A binder for the putative glutamine amidotransferase of Dielma fastidiosa faces a chemically mixed surface, where aliphatic and aromatic side chains lie among charged groups and exposed backbone. Covering the nonpolar parts releases water favorably, but any polar group buried along with them needs a new partner. The variants below approach this problem with a 64-residue minibinder, each made from and compared with the best design so far, called the working design. All structures and binding outcomes are computed predictions, not measurements.

The target sequence is MKTKIAVAVRCMKDKDYTYHYANTDYLYMLDKIDALGVPIFPLMDAKQAALTCDGLLLPGGADLNPALYHQLPDPTVTDYFDEIDTLDLNLIQAFMQQHKPILGICRGLQVLNVAFGGTLIQDIPNHSQKADRHVLTHEVKIVKDSQLASILNESTQVNSLHHQVIDRLGDGLKAVAFSSEGYIEAIEADNILAVQWHPEALTHEPDQLRLFKSFIKQCQK

The starting binder sequence is RILDVDEKVADNLANAWEILFKEAKKHKDKNGRLLFTEKGDDLIIEFVDAKGEVKKRVIVQLER

Predicted starting complex, target first:
């Protein structure tokens, strides 16, 4: 049977409509690693999802509600959705309790950090690239001897499609990749790996595909 | 109000995902989306291309 990956749905607002969505790059990525995507919605039981699925994917999406890290929202914070924040936190707790792998991407890294008690910088310059999301635009340096370094080596080229970053690292997490300015670009813990960039848009790069293959291999253990 | 994600529900959602992926693959679209809409006991899942056009719809029944 193929590996089942719980995929937390995202939310966006377009004029008068709020809707749930998933970017098709995640569909293409899951196909390349021969995994089944199982979309998980706010109305669904997170504990049951963690029993039924083999791993959790937390995709990119909207900003978090700053109240989750005890701050008031800056004017730069985009629309945020309490139901999506609650979904992600419930899924993180449920999958950790089952000792199953969690992969966080962009927002997914940020919500993992907050789940461990960390904080975010609500706006930074020059990290939302103008180039298409499938284009490499900057280098990240990766900590020697990290799990991530065994996958991507000690540096790699990535995209950048975010305006927030980790400020204070959550307790129990390890920062394992950094931008040239010193911003945290990846974190690790037991059964947890998360990156600030969008590797799902970069699966034509062998090292970025290896990141997902490593994740699926952990889901199969 | 909270729905279980048992194996049958998970399999039905995964099958819908596969159907919509096959459609997305035909269009070779970048920046497309799956949209999810709840209507009564049904979950409506749509592949939407980069221009905002719905190309495929699958309906999954959640509570039966």
């Amino acid at each position: 049977m193929k590996t089942k990956i719980a995929v937390a749905v995202r939310c966006m607002k377009d004029k008068d409509y709020t809707y749930h969505y998933a970017n098709t790059d995640y569909l293409y990525m899951l196909d390349k690693i021969d995994a089944l995507g199982v979309p998980i919605f706010p109305l669904m039981d997170a504990k049951q999802a963690a029993l039924t699925c083999d791993g959790l994917l937390l995709p990119g999406g909207a900003d978090l509600n700053p109240a989750l890290y005890h701050q008031l929202p800056d004017p730069t914070v985009t629309d945020y959705f309490d139901e999506i924040d609650t979904l992600d936190l419930n899924l993180i707790q449920a999958f950790m309790q089952q000792h199953k792998p969690i992969l966080g991407i962009c927002r997914g890294l940020q919500v993992l950090n907050v789940a461990f008690g960390g904080t975010l910088i609500q706006d930074i310059p020059n990290h939302s690239q103008k180039a298409d999301r499938h284009v490499l635009t900057h280098e990240v340096k990766i900590v020697k001897d990290s799990q991530l370094a065994s996958i991507l080596n000690e540096s790699t080229q990535v995209n950048s499609l975010h305006h927030q970053v980790i400020d204070r690292l959550g307790d129990g997490l390890k920062a394992v990749a950094f931008s040239s300015e010193g911003y945290i670009e990846a974190i690790e813990a037991d059964n947890i790996l998360a990156v600030q960039w969008h590797p799902e848009a970069l699966t034509h790069e062998p090292d970025q595909l290896r990141l997902f293959k490593s994740f699926i291999k952990q889901c199969q253990k | 109000r909270i729905l279980d994600v048992d194996e049958k529900v998970a399999d039905n959602l995964a099958n819908a995902w596969e159907i919509l992926f096959k459609e997305a693959k035909k269009h070779k679209d970048k920046n497309g989306r799956l949209l999810f809409t709840e209507k009564g006991d049904d979950l409506i899942i749509e592949f939407v291309d980069a221009k905002g056009e719905v190309k495929k719809r699958v309906i999954v029944q959640l509570e039966r």

The first variant has lysine in place of Leu34, a strand residue that pairs its backbone with target Ala22 and rests against target Leu27. With this substitution, binding is predicted to weaken greatly, and the starting design is kept. The model finds no reliable placement for the variant, possibly because a charge is costly to bury beside Leu27.

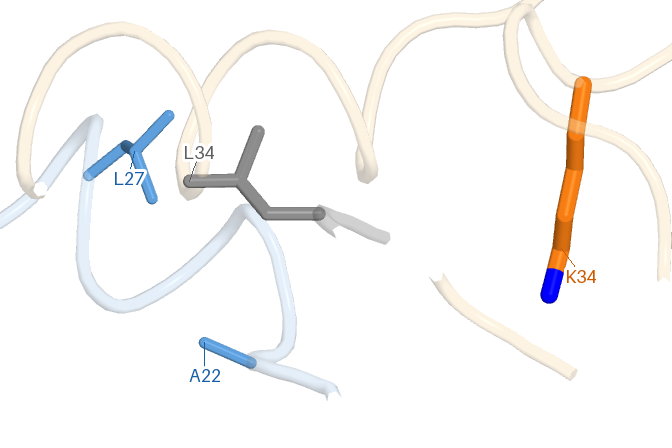
Lysine (orange) in place of Leu34 (gray), with target Ala22 and Leu27 (blue), shown with the variant laid onto the earlier design's pose. In every panel, a dashed line is a polar contact in that particular model; the description keeps to bonds found in a majority of the models.

Threonine in place of Asp11 alters a residue of the first helix that forms a salt bridge with target Lys4. Predicted affinity is severely compromised, and the substitution is dropped. No dependable pose emerges, but a neutral threonine cannot form the salt bridge, which suggests that the charge pair matters.

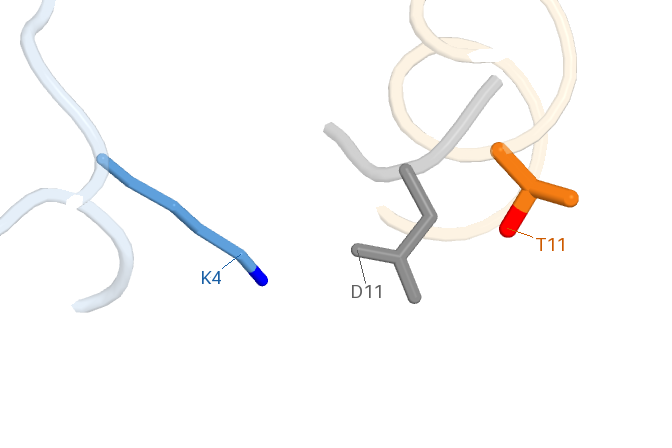
Threonine in place of Asp11, with target Lys4.

Leucine in place of Val5 is combined with serine in place of Lys30, both in loops. Val5 lies against target Met44 and Ala49 and makes a backbone hydrogen bond to Thr52, while Lys30 touches target His134. In this variant the modelled interaction is weakened, and neither change is kept. Leu5 retains Ala49 and Thr52 but loses Met44, and Ser30 no longer reaches His134. Either loss could be responsible.

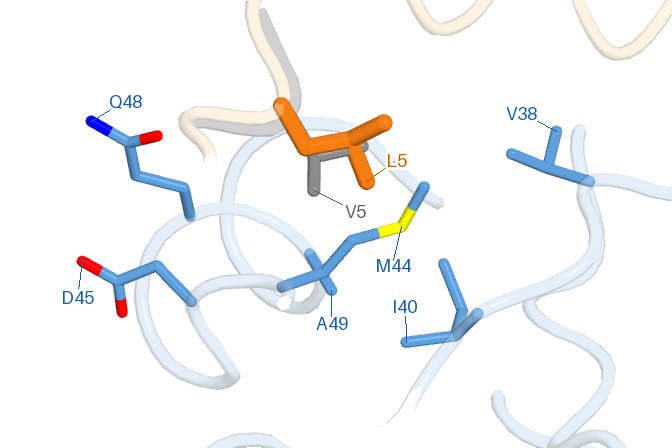
Leucine in place of Val5, with target residues including Met44, Gln48 and Ala49.

Another variant carries leucine in place of Ala14 and serine in place of Arg33. The helical alanine contacts target Leu36, and the strand arginine lies along target Met12 and Tyr21. Next to the working design, this variant is predicted to bind far worse and is set aside. It has no trustworthy pose. Crowding at position 14 and lost packing at position 33 are both plausible, but the pair cannot distinguish them.

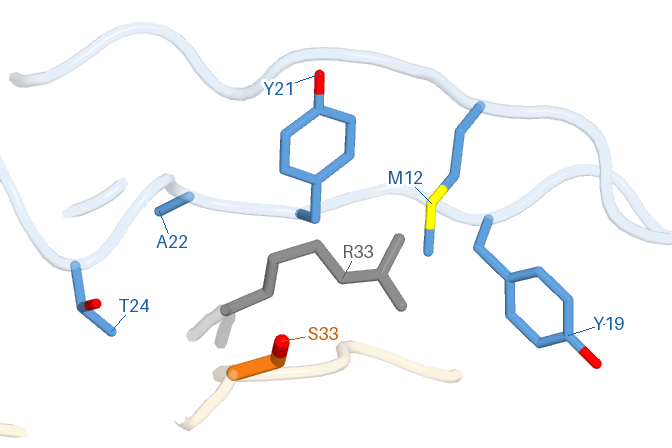
Serine in place of Arg33, with target residues including Met12 and Tyr21.

Asparagine in place of Asp4 accompanies phenylalanine in place of Trp17. The loop aspartate touches target Gln48 near the like charge of Asp45, while the helical tryptophan sits among target Val7, Leu27, Leu30, Gly37 and Pro39. The variant is modelled as about as good a binder as the working design, which stands. Asn4 only grazes Gln48, Phe17 loses Val7 and Leu30, and binder Ala10 gains target Val38. Relief of repulsion may offset the smaller ring, or both changes may matter little.

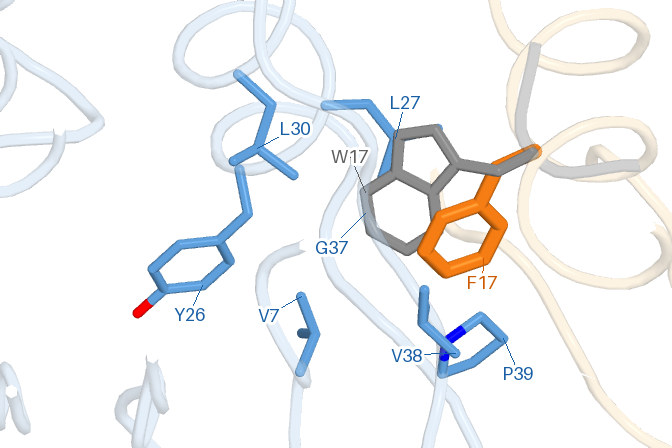
Phenylalanine in place of Trp17, with target residues including Val7, Leu27, Leu30 and Pro39.

Leucine in place of Phe47 changes a second-strand residue that leans on target Thr24. This variant is expected to gain affinity and becomes the working design. Leu47 scarcely reaches Thr24, but binder Ala14 now meets target Lys4 and binder Trp17 meets target Leu36, while a hydrogen bond to target Tyr28 and the His134 contact disappear. The smaller side chain may let the helix settle more closely.

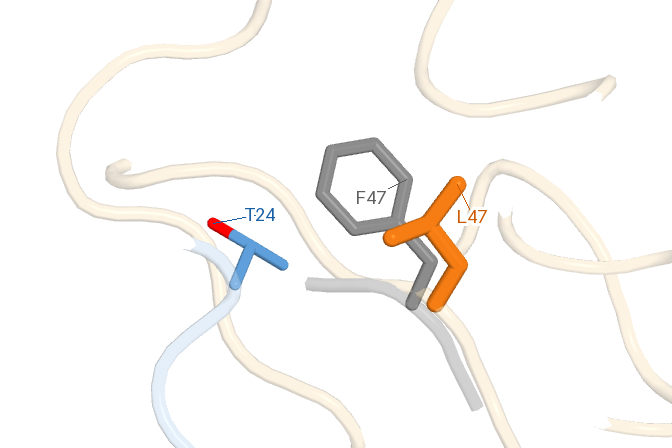
Leucine in place of Phe47, with target Thr24.

Methionine in place of Leu34 returns to the strand position that pairs with target Ala22 and touches Leu27. When it is applied, binding is predicted to weaken, so leucine stays. Methionine preserves both interactions, yet the helix loses its newly gained contacts with target Lys4 and Leu36. Together with the lysine result, this suggests that leucine's branched shape matters as well as its nonpolar character.

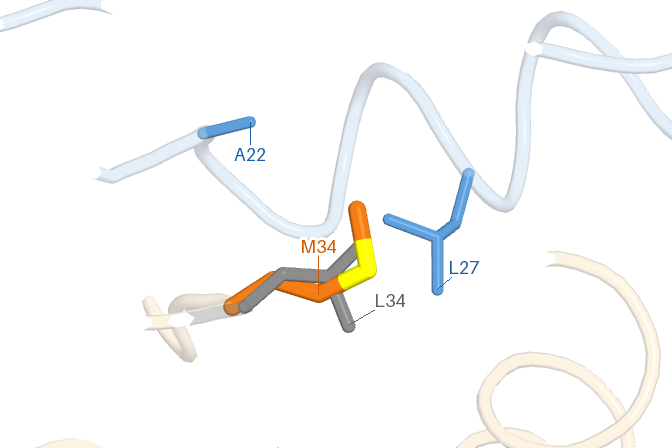
Methionine in place of Leu34, with target Ala22 and Leu27.

Isoleucine in place of Asp29 affects a loop residue whose backbone hydrogen-bonds to target Tyr28. Computed affinity is improved, and the substitution is carried forward. The bond persists, binder Ala24 trades packing on Tyr28 for a backbone hydrogen bond, and binder Trp17 reaches target Tyr26. Isoleucine adds no packing of its own, so the benefit may come from removing a charge or reshaping the loop.

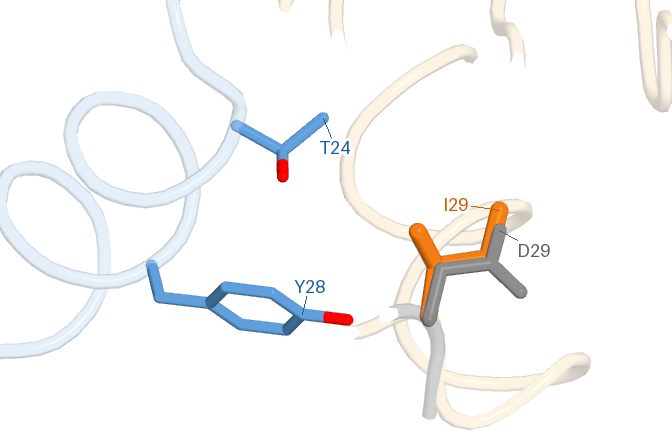
Isoleucine in place of Asp29, with target Thr24 and Tyr28.

Leucine in place of Phe21 replaces a helical ring that covers target Leu27, Tyr28 and Asp31. In this variant the predicted interaction is essentially preserved, and the working design is unchanged. Leucine reaches the same residues, and binder Lys25 gains a salt bridge to target Asp31 as binder Trp17 loses Tyr26. Aromaticity appears dispensable here.

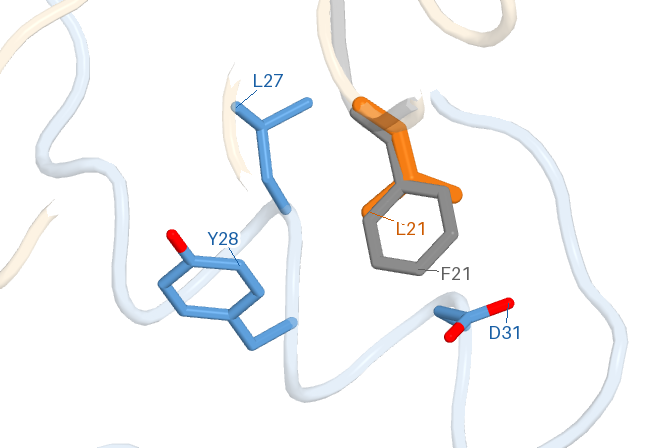
Leucine in place of Phe21, with target Leu27, Tyr28 and Asp31.

Phenylalanine in place of Leu20 enlarges a helical residue that only brushes target Leu27. Next to the working design, the variant is predicted to bind about equally well and is not adopted. The ring does settle on Leu27, but binder Asp4 also comes close to target Asp45, and their repulsion may cancel any gain.

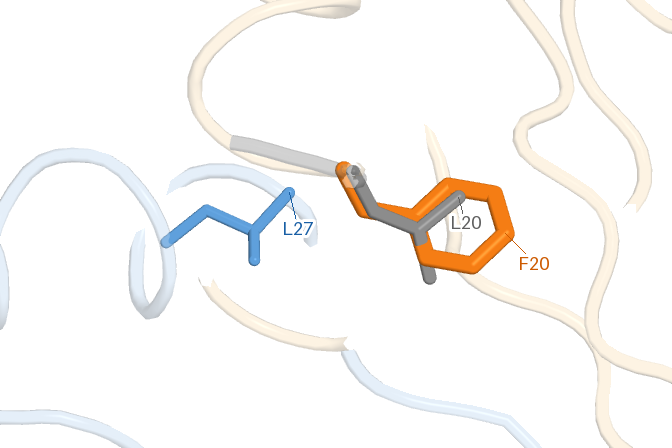
Phenylalanine in place of Leu20, with target Leu27.

Lysine in place of Asp4 is paired with leucine in place of Glu38. The loop aspartate now hardly touches target Gln48, and the strand glutamate skims target Phe41 and Leu43. The variant is modelled as a better binder than the working design and replaces it. Binder Lys4 remains marginal, whereas Leu38 rests on Phe41 and binder Trp17 picks up target Pro39. A nonpolar neighbor for Phe41 and a reversed charge near target Asp45 could each help, and neither is tested alone.

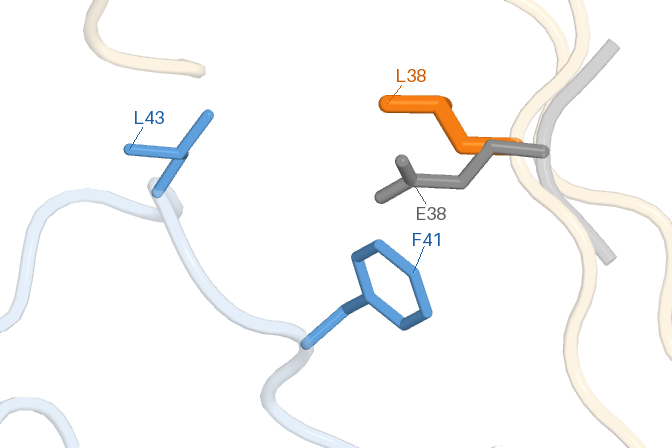
Leucine in place of Glu38, with target Phe41 and Leu43.

Methionine in place of Leu3 comes with valine in place of Lys25. The loop leucine pairs its backbone with target Leu43 and Asp45 and contacts Leu43 and Met44, while the helical lysine just grazes target Tyr28. The variant is expected to keep roughly the same affinity and is not carried forward. Met3 loses the packing on target Leu43 but retains Met44 and the backbone bonds, which may be what matters most. Val25 stays peripheral.

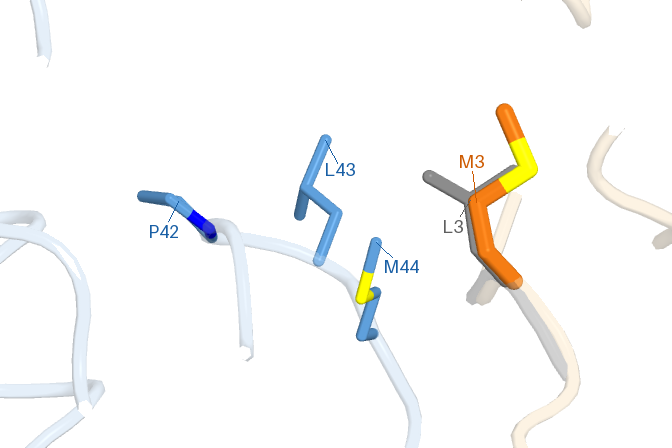
Methionine in place of Leu3, with target Pro42, Leu43 and Met44.

Phenylalanine in place of Ile2 alters a loop residue lying against target Asp45. With this substitution, predicted binding remains about the same, and isoleucine is retained. The ring adds contact with target Leu43, but so near the chain end it may be too exposed to contribute much.

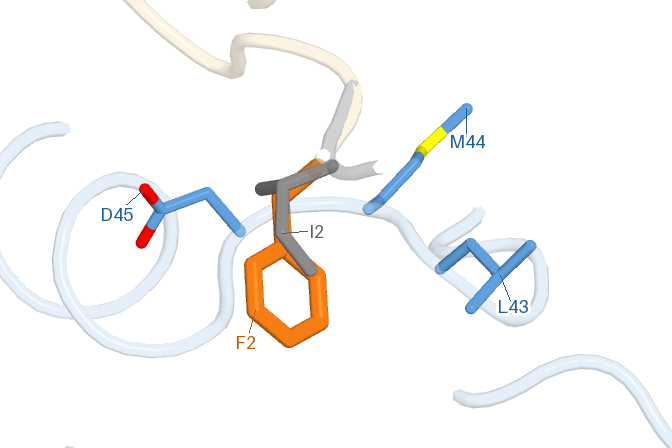
Phenylalanine in place of Ile2, with target Leu43, Met44 and Asp45.

Glutamine in place of Leu35 changes a strand residue at the fringe of target His20 and Tyr21. Computed affinity is essentially unaltered, and the working design stands. Glutamine hydrogen-bonds to target Tyr17 and touches Tyr19, while binder Arg33 loses target Met12. The new bond may do little more than replace one to water.

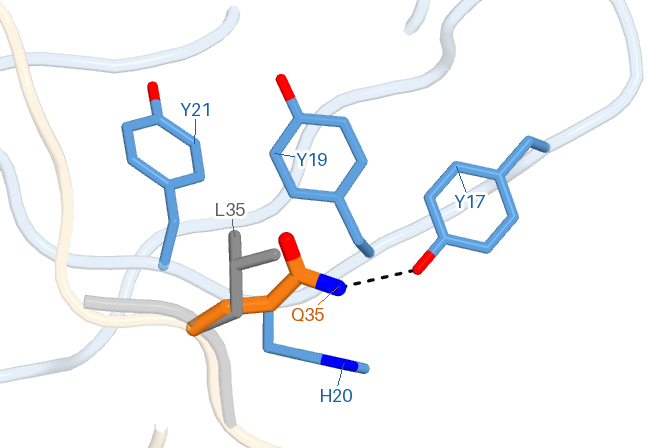
Glutamine in place of Leu35, with target Tyr17, Tyr19, His20 and Tyr21.

Serine in place of Ala14 is combined with glutamate in place of Gly32. The alanine contacts target Lys4 and Leu36, and the loop glycine bonds to target Thr24 through its backbone. In this variant the modelled interaction is broadly preserved, and neither substitution is adopted. Ser14 keeps Leu36 but loses Lys4, Glu32 retains the backbone bonds, and the surrounding loop gains contacts with target Thr24 and Tyr28. Serine is probably small enough to fit, and the bonds at position 32 seem not to require glycine.

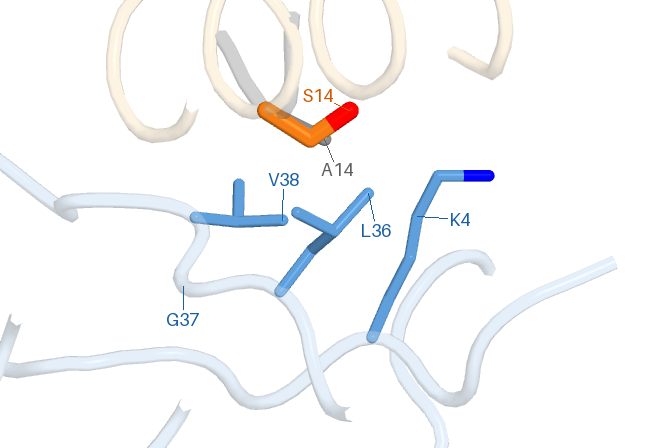
Serine in place of Ala14, with target Lys4, Leu36, Gly37 and Val38.

Leucine in place of Glu7 affects a helical residue that scarcely meets target Thr52. Next to the working design, the variant is predicted to bind about as well, and glutamate stays. Leucine makes no closer contact, suggesting that this position lies outside the effective interface.

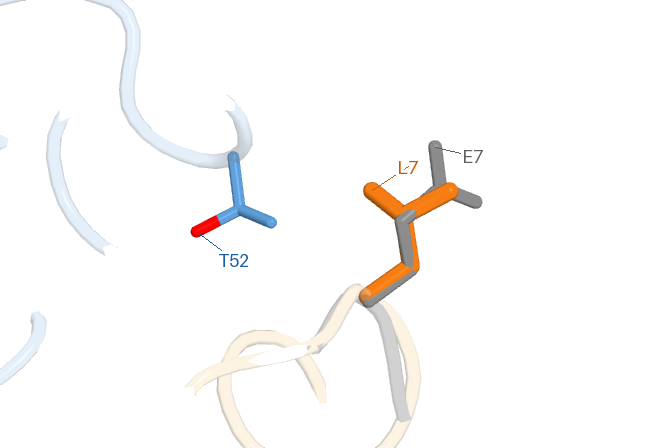
Leucine in place of Glu7, with target Thr52.

Histidine in place of Ala14 puts a ring where a methyl group meets target Lys4 and Leu36. The variant is modelled as a worse binder than the working design and is discarded. His14 keeps Leu36 but loses Lys4, and binder Trp17 and Glu18 both lose Leu36, as though the ring props the helix away from the surface.

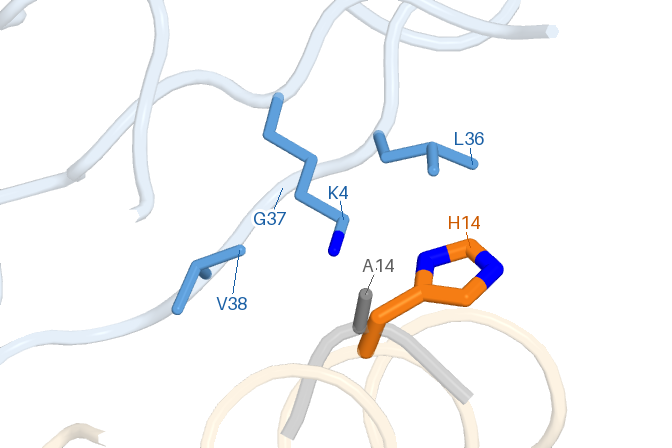
Histidine in place of Ala14, with target Lys4, Leu36, Gly37 and Val38.

Leucine in place of Ala14, this time alone, changes the same contact with target Lys4 and Leu36. The variant is expected to lose affinity, so alanine remains. Leu14 touches target Lys2 instead, and although binder Trp17 gains a hydrogen bond to target Gly37, binder Leu3 loses its backbone pairing with target Leu43 and Asp45. The added bulk probably shifts the binder, consistent with the histidine and serine results.

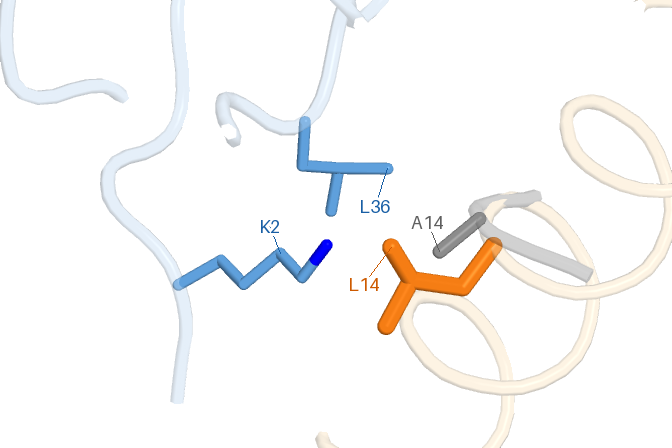
Leucine in place of Ala14, with target Lys2 and Leu36, shown with the old binder laid onto the new pose.

The best design overall has lysine in place of Asp4, isoleucine in place of Asp29, leucine in place of Glu38 and leucine in place of Phe47. It is predicted to bind far better than the start, with a confidently modelled interface.

Its sequence is RILKVDEKVADNLANAWEILFKEAKKHKIKNGRLLFTLKGDDLIIELVDAKGEVKKRVIVQLER

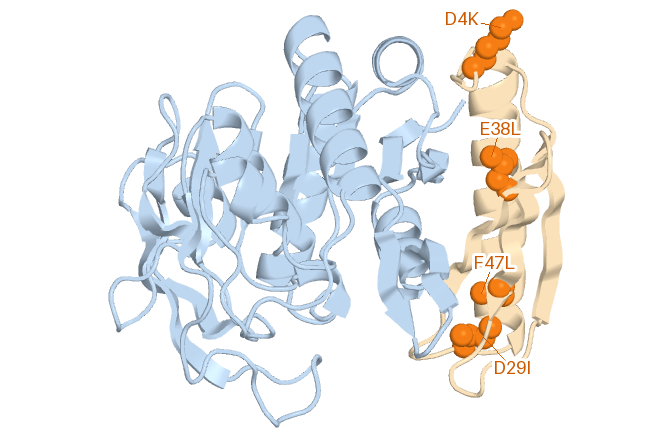
The final complex, with the target pale blue, the binder pale orange and the side chains that differ from the start as orange spheres.

The predictions favor a binder that covers the target's nonpolar surface around Leu27, Pro39 and Phe41. Binder Leu13, Trp17 and Phe21 do this from the helix, and Leu34, Phe36, Leu38 and Leu43 from the strands, although positions 13, 36 and 43 are never varied. Somewhat smaller hydrophobic residues appear acceptable at 17 and 21, whereas position 34 prefers leucine to methionine and especially to lysine. Backbone hydrogen bonds from binder positions 3, 32, 34 and 36 align this surface, and Asp11 supplies a charge partner for target Lys4.

The predictions also favor a small residue at binder position 14, leucine over phenylalanine at 47, isoleucine over aspartate at 29, and lysine at 4 together with leucine at 38 over the original acids. They argue against bulk at 14, a positive charge at 34 and loss of the acid at 11, and they show little reward for extra peripheral contacts at positions 2, 20 and 35.